Side-chain substitutions in a minibinder against ribonuclease VapC9

The target is VapC9, an archaeal ribonuclease. The site addressed here is a mostly helical surface on which nonpolar side chains lie among polar and charged ones.

Target sequence: MKIILDTNALMVPVQFGVDIFSELSSLNFDEYLVPSGVVRELKGIASSGHGLDQNAARVALSIVPRFRIIETVGAVDDAILRLAIEIGAAVFTNDSELLRRLRDCGVNVVYMRQRSYLESIP

Starting design, a minibinder of 64 residues: NIASLPPKARILQRLLNVYKHLEVSPEEQRVFEEIFREYSAEAGPEERRELERIKREFIAYVNQ

Predicted starting complex, target first:
């Protein structure tokens, strides 16, 4: 199954210590997609920030080469939604606003539960 | 346990625990070591000791 990774999803390993690779595999995802807009957001956080979020973004950027980068245009949330519908992918996001938009469009959503594991809706 | 570690050491320990399930790439290693150096430069003696332990464990894992 295909899954698109949002910016906050890629920051999870550092912020919470969750092994997202193991968790996504156990949910039967085997194709991991990163919108180019997400990569640009991570670069912004890594260059302009400090503390935990800066380092979470720096690590996320070092991990991105493990995934397939998909060129996207426009606002990141809109691009994620369009891409998910177009290719029939799920989305991993912890942003409650984007989660609601995705569910309203019938897109399967993965999110972190109890700061320790990933769960799918449905 | 991880929760009892000083703040910077806790972060680096979490990252080590994730990497111990992966074959670590050169870029991932470079970023880990950069974060270690930055944290060590800012840390007091107790936190620096924990950071040094975590770095040694990471290097041992990467080199196995």
């Amino acid at each position: 199954m295909k899954i698109i990774l949002d910016t906050n999803a890629l920051m999870v390993p550092v912020q919470f210590g969750v092994d997202i690779f193991s968790e996504l595999s156990s949910l039967n995802f085997d194709e991991y997609l990163v919108p180019s807009g997400v990569v640009r957001e991570l670069k912004g956080i890594a260059s302009s920030g400090h503390g935990l979020d800066q380092n979470a973004a720096r690590v996320a950027l070092s991990i991105v080469p493990r995934f397939r980068i998909i060129e996207t245009v426009g606002a990141v949330d809109d691009a994620i939604l369009r891409l998910a519908i177009e290719i029939g992918a799920a989305v991993f996001t912890n942003d409650s606003e984007l989660l609601r938009r995705l569910r309203d469009c019938g897109v399967n959503v993965v999110y972190m539960r109890q700061r320790s594991y990933l769960e799918s809706i449905p | 346990n991880i929760a009892s570690l000083p703040p910077k050491a806790r972060i680096l320990q979490r990252l080590l625990n994730v990497y111990k399930h992966l074959e670590v790439s050169p870029e991932e290693q470079r970023v880990f070591e950069e974060i270690f150096r930055e944290y060590s430069a800012e840390a007091g003696p107790e936190e620096r000791r924990e950071l040094e332990r975590i770095k040694r464990e990471f290097i041992a894992y990467v080199n196995q």

All structures and all changes in binding are computed, and none has been checked by measurement. Each candidate carries one or more substitutions in the working design, the best binder up to that point, which meets the target with its first two helices and the loop between them.

The first candidate changes tyrosine 19 to glutamine and is predicted to bind far worse. Tyr19, on the binder's first helix, only grazes target Val59 and Ser62, and glutamine keeps no stable contact. Nearby contacts also shift, with binder Glu28 leaving target Ile63. The ring may therefore support the surrounding packing more than its light contacts suggest.

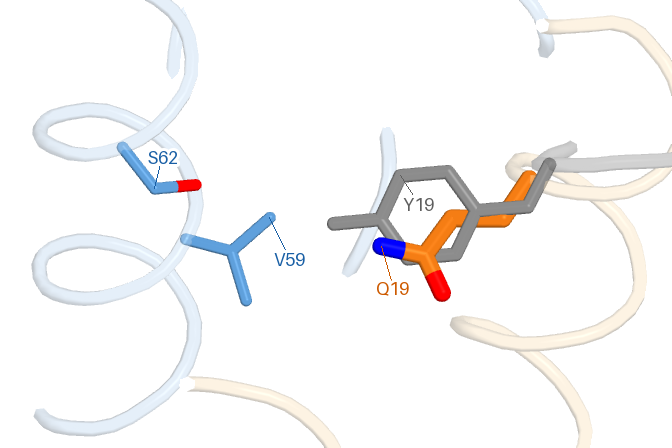
Tyrosine 19 to glutamine, with the old side chain in gray, the new one in orange, and target Val59 and Ser62 in blue. Only one of the repeated predictions is pictured each time, with dashes for its possible hydrogen bonds; only those that persist from model to model count as bonds in the text.

With histidine 21 changed to arginine, the modelled interface deteriorates. The histidine, at the end of the first helix, scarcely reaches target Asp19, whereas arginine lies against it and forms a salt bridge. That pairing looks favorable, so the contacts do not explain the decline.

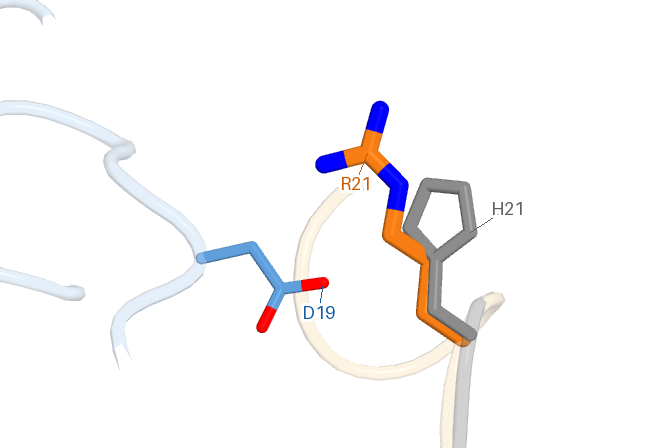
Histidine 21 to arginine, beside target Asp19.

Substituting glutamate 27 to leucine and valine 31 to alanine, both on the second helix, is expected to hurt severely. In the working design, Glu27 rests on target Ser62 and Val31 covers target Arg58, Val59 and Ser62. The candidate cannot be placed reliably on the target. Loss of the valine's nonpolar bulk is a plausible cause, but the pair does not separate the two effects.

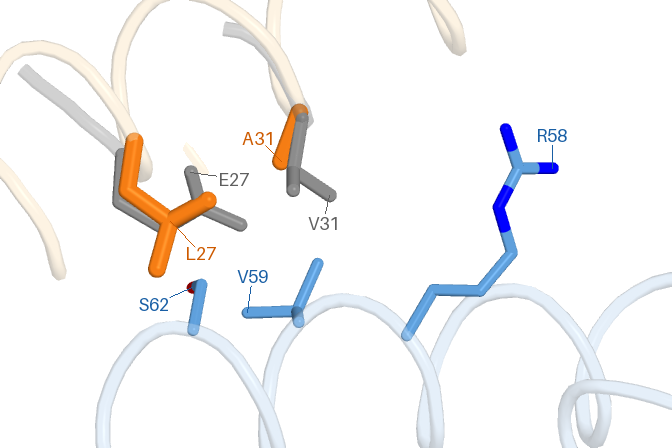
Valine 31 to alanine and glutamate 27 to leucine, with target Arg58, Val59 and Ser62.

Predicted affinity falls steeply on changing arginine 14 to methionine. Arg14, on the binder's first helix, lies against Gly17 in a target loop, and without it the binding geometry is uncertain. Methionine is long but has no charge or side-chain hydrogen-bond donor, which suggests that this loop needs a polar partner.

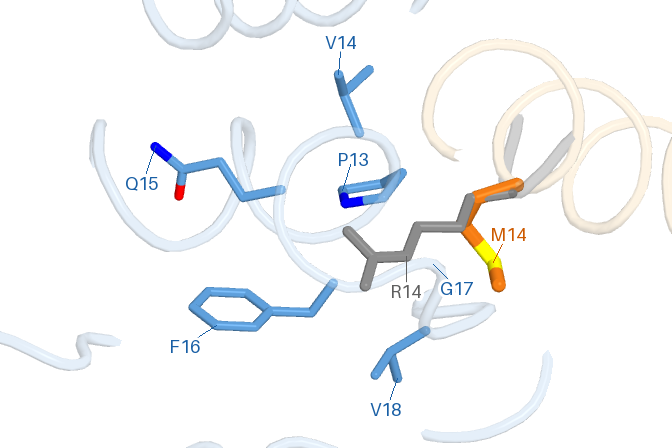
Arginine 14 to methionine, laid onto the working design's pose, with the target stretch from Pro13 to Val18.

A candidate combining glutamate 34 to aspartate with tyrosine 39 to histidine scores below the working design in predicted binding. On the second helix, the shorter acid loses the salt bridge to target Arg58, while histidine preserves the tyrosine's hydrogen bond to target Asn55. Binder Arg14 gains a hydrogen bond to the backbone of target Val14. Either the lost bridge or the smaller ring could be responsible, and the starting sequence remains the working design.

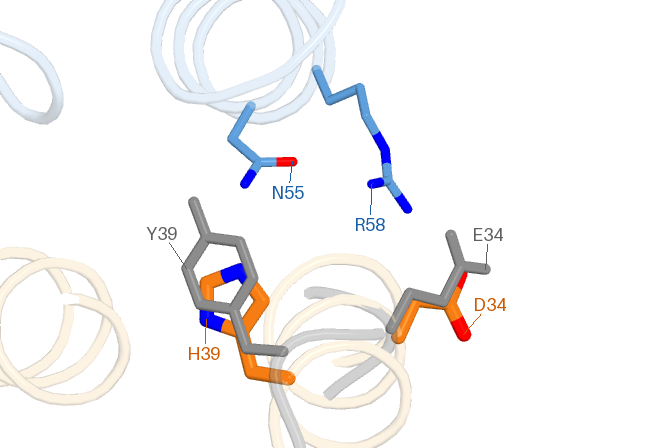
Tyrosine 39 to histidine and glutamate 34 to aspartate, with target Asn55 and Arg58.

Histidine 21 to arginine returns alongside glutamate 28 to methionine, and the modelled interface improves greatly. Binder Arg21 bridges to target Asp19 and now also touches target Phe21. On the second helix, Met28 gives up the glutamate's salt bridge to target Arg66 but stays against target Ser62. Elsewhere, binder Arg14 hydrogen-bonds to the backbone of target Val14, and binder Val18 moves from target Asp19 to Pro13.

Since Arg21 alone is unfavorable, the gain appears to need Met28, by itself or in combination. An uncharged, flexible chain may suit the surface around target Ile63 better than a carboxylate, which must shed water to sit there. Both substitutions enter the working design.

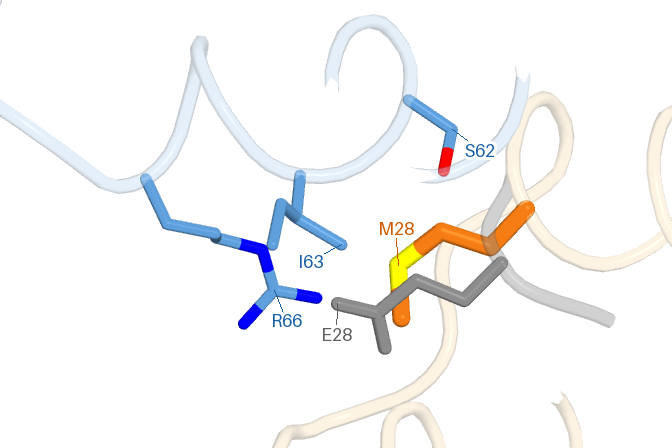
Glutamate 28 to methionine, with target Ser62, Ile63 and Arg66.

Changing methionine 28 to glutamine gives a candidate predicted to bind much worse. Glutamine still meets target Ser62 and adds a hydrogen bond to target Arg66, but binder Val18, Arg21 and Val31 lose their respective contacts with target Ile63, Phe21 and Val59. The two side chains are similar in size, so nonpolar character seems to matter more here than a polar bond.

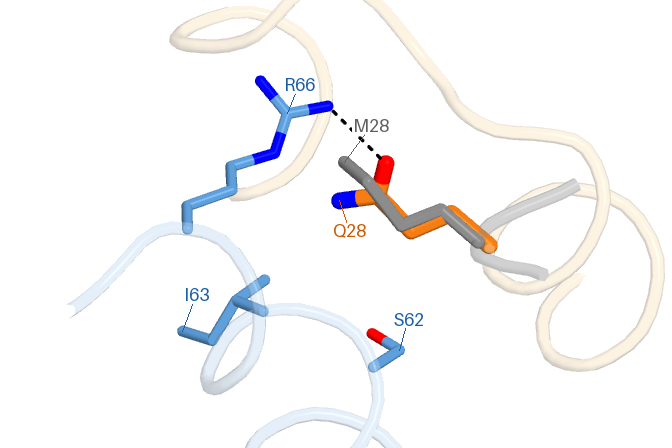
Methionine 28 to glutamine, with target Ser62, Ile63 and Arg66.

The substitution of glutamate 38 to aspartate leaves predicted affinity about level. Either acid reaches from the second helix to form a salt bridge with target Arg58, whose long side chain can probably accommodate the difference. The working design keeps Glu38.

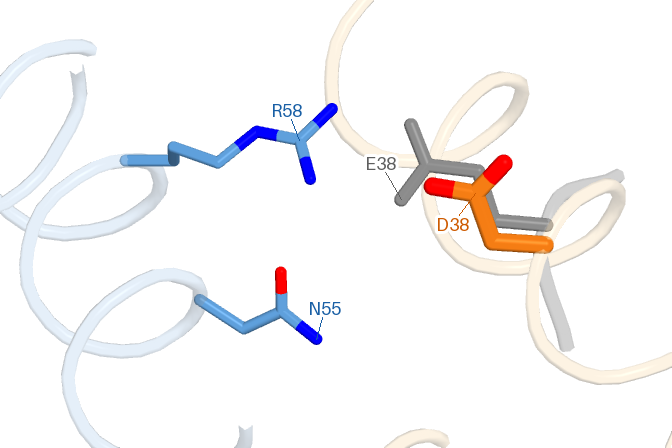
Glutamate 38 to aspartate, with target Asn55 and Arg58.

When arginine 14 is changed to lysine, the modelled interface deteriorates sharply. In the working design, Arg14 hydrogen-bonds to the backbone of target Val14 and Gln15 and lies against target Val14, Phe16 and Gly17. Lysine retains only the Gly17 contact, and binder Val18 and Arg21 also lose some packing. Positive charge is evidently insufficient. The likely requirement is arginine's flat guanidinium group, which can donate to several backbone carbonyls at once and which both lysine and methionine lack.

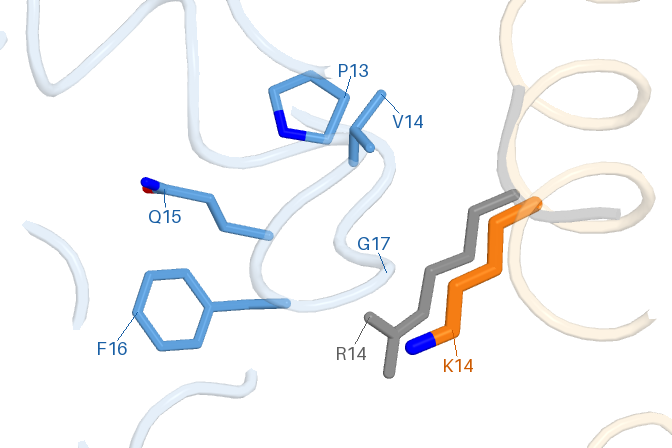
Arginine 14 to lysine, with target Pro13, Val14, Gln15, Phe16 and Gly17.

The candidate that changes leucine 22 to phenylalanine is predicted to bind better. From the binder's loop, leucine touches target Ile63, while phenylalanine spans target Phe21, Ile63, Arg66 and Phe67. Binder Tyr19 also settles against target Ser62, and binder Met28 against target Arg66. The larger ring probably fills a partly aromatic patch that leucine covers incompletely. Phe22 joins the working design.

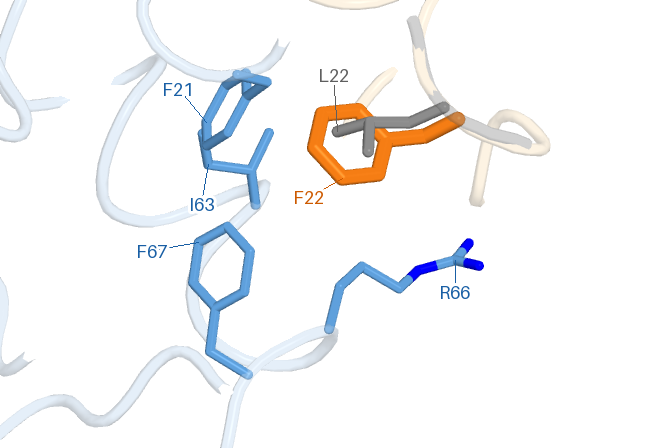
Leucine 22 to phenylalanine, with target Phe21, Ile63, Arg66 and Phe67.

Changing glutamate 23 to arginine is expected to make little difference. This loop residue hydrogen-bonds to target Arg66 through its own backbone in both forms, which would explain why even a reversal of charge is tolerated. The substitution is not carried forward.

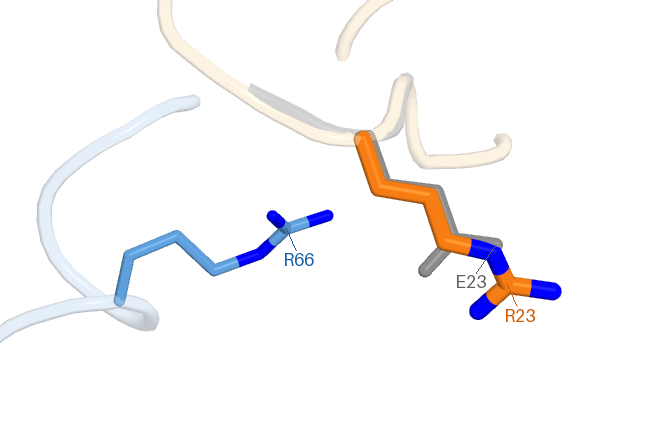
Glutamate 23 to arginine, beside target Arg66.

Glutamate 34 to aspartate, now made alone, scores about even with the working design in predicted binding and is set aside. Here aspartate keeps the salt bridge to target Arg58. This casts some suspicion on His39 in the earlier pair, although the binder has since changed and that candidate also lacks the bridge.

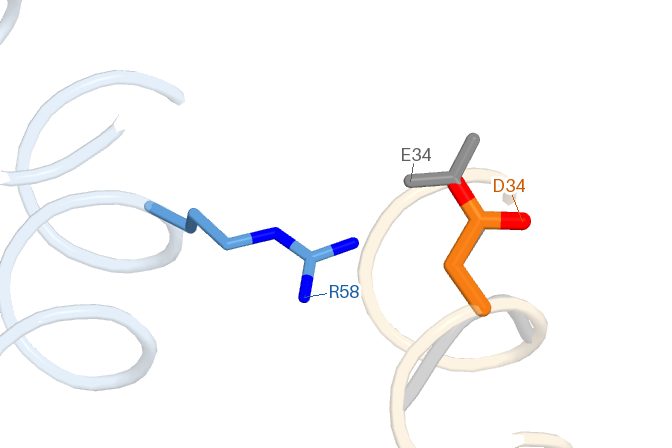
Glutamate 34 to aspartate, beside target Arg58.

Predicted affinity falls when phenylalanine 22 to valine is paired with isoleucine 35 to valine. Binder Val22 loses target Phe21, Ile63 and Phe67 and only brushes Arg66, while Val35, on the second helix, maintains the contact with target Asn55. The vacated aromatic patch is the likelier cause, though neither substitution is tested alone.

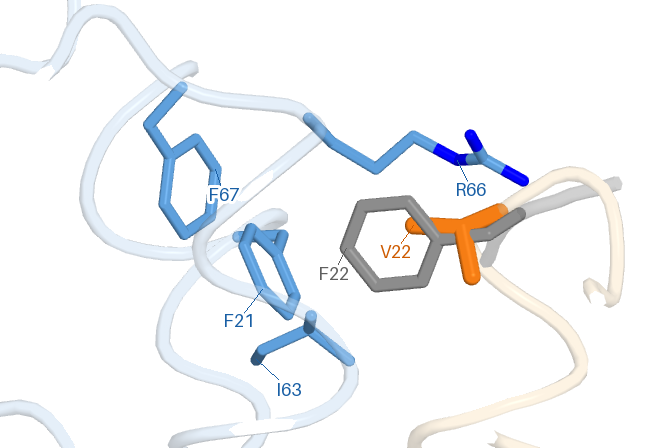
Phenylalanine 22 to valine, with target Phe21, Ile63, Arg66 and Phe67.

Together, glutamate 27 to aspartate and glutamate 34 to threonine leave the modelled interface about as favorable as before. Binder Asp27 draws back from target Ser62, and Thr34 cannot form a salt bridge with target Arg58. Both contacts appear dispensable here, perhaps in part because binder Glu38 still pairs with that arginine. Neither substitution is retained.

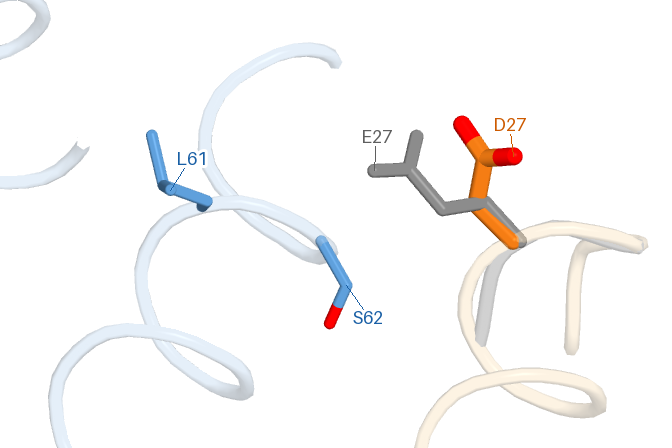
Glutamate 27 to aspartate, with target Leu61 and Ser62.

A candidate with phenylalanine 22 to tryptophan and valine 31 to glutamate is predicted to bind far worse. Tryptophan reaches the same target residues as phenylalanine. Binder Glu31 trades the valine's packing against target Arg58 and Val59 for a salt bridge to Arg58, and binder Met28 loses target Ile63 and Arg66. A charge beside nonpolar Val59 may be costly, the bulkier ring may displace its neighbors, or both.

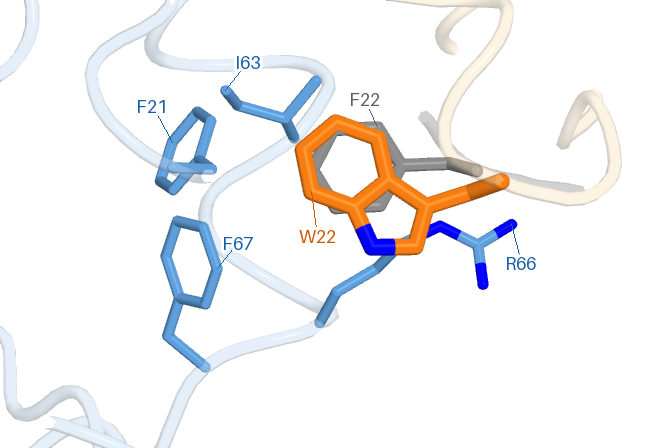
Phenylalanine 22 to tryptophan, with target Phe21, Ile63, Arg66 and Phe67.

Predicted affinity holds steady with glutamate 23 to alanine and glutamate 27 to leucine, so the working design stands. Alanine preserves the backbone hydrogen bond to target Arg66, and leucine takes over the contact with target Ser62. Tolerance of Leu27 points toward Ala31 as the cause of the earlier severe loss, though that pair is made in the starting design.

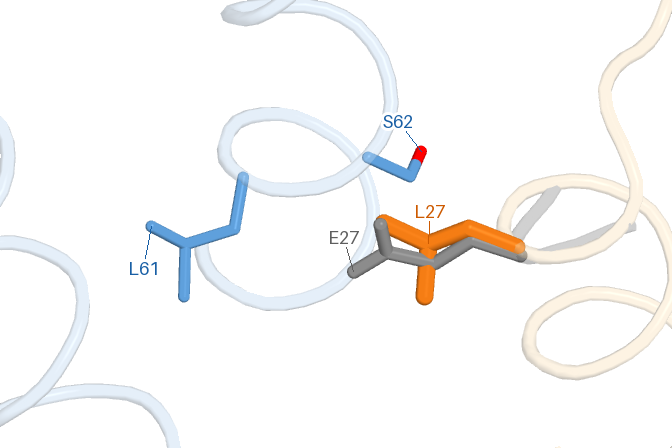
Glutamate 27 to leucine, with target Leu61 and Ser62.

Changing glutamate 27 to methionine is expected neither to help nor to hurt, and it is not adopted. Methionine rests on target Ser62 just as glutamate does. The indifference of this position to charge suggests that it lies at the solvent-exposed rim of the interface.

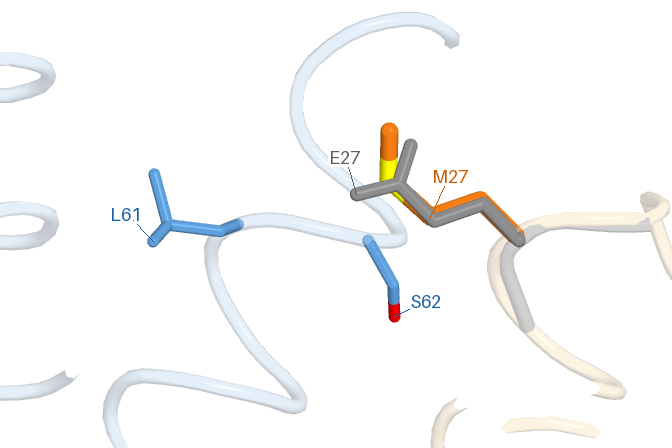
Glutamate 27 to methionine, with target Leu61 and Ser62.

With leucine 15 to tryptophan and serine 25 to valine, the modelled interface deteriorates greatly. In the working design, Leu15 on the first helix sits against target Val59, and Ser25 in the loop lightly contacts target Arg66. The candidate has no dependable bound arrangement. Tryptophan may be too large for the space, or valine may disturb the loop, and the two cannot be told apart.

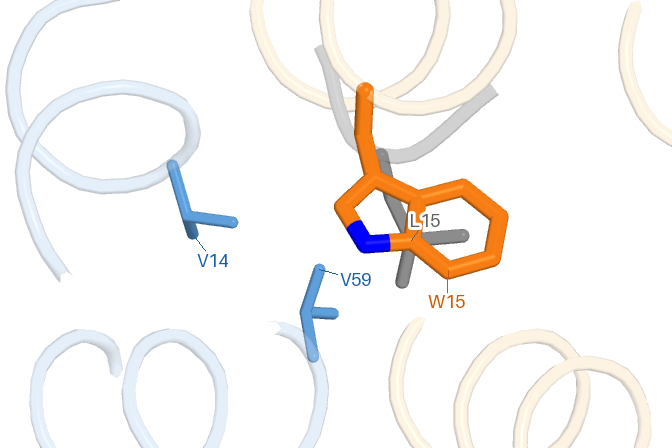
Leucine 15 to tryptophan, with target Val14 and Val59.

The best design overall carries histidine 21 to arginine, leucine 22 to phenylalanine and glutamate 28 to methionine, and it is predicted to bind far better than the start.

Final sequence: NIASLPPKARILQRLLNVYKRFEVSPEMQRVFEEIFREYSAEAGPEERRELERIKREFIAYVNQ

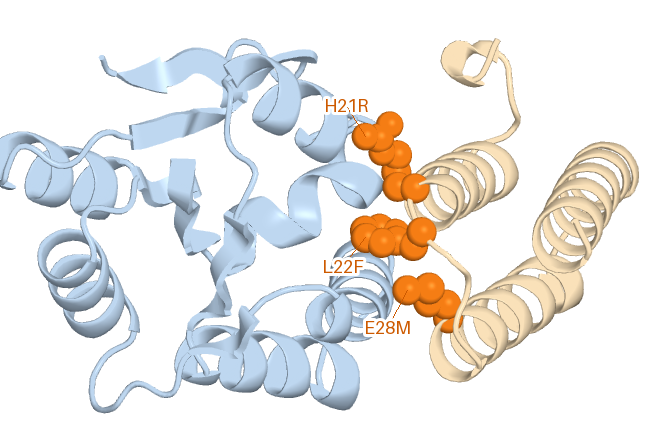
The whole final complex, with the target in pale blue, the binder in pale orange, and the side chains that differ from the start as orange spheres.

Against VapC9, the predictions favor a closely fitted nonpolar center with a specific polar anchor beside it. The anchor is binder Arg14, which hydrogen-bonds to the backbone of target Val14 and Gln15. In the center, they favor phenylalanine at binder position 22 against target Phe21 and Phe67, with methionine at 28 and tyrosine at 19 over target Ser62 and Ile63. Binder Leu15, Val18 and Val31 cover target Val59, although the evidence for Leu15 and Val31 comes only from paired substitutions and Val18 is untested. Binder Arg21 pairs with target Asp19 but shows no benefit alone.

Binder positions 23, 27 and 34 accept varied side chains in the later working design, and position 38 accepts either acid. The predictions argue against replacing Arg14, putting glutamine at 19 or a polar residue at 28 and, less certainly, shrinking 22, enlarging 15, or making 31 smaller or charged. They give no support to trading nonpolar packing for an extra salt bridge or hydrogen bond.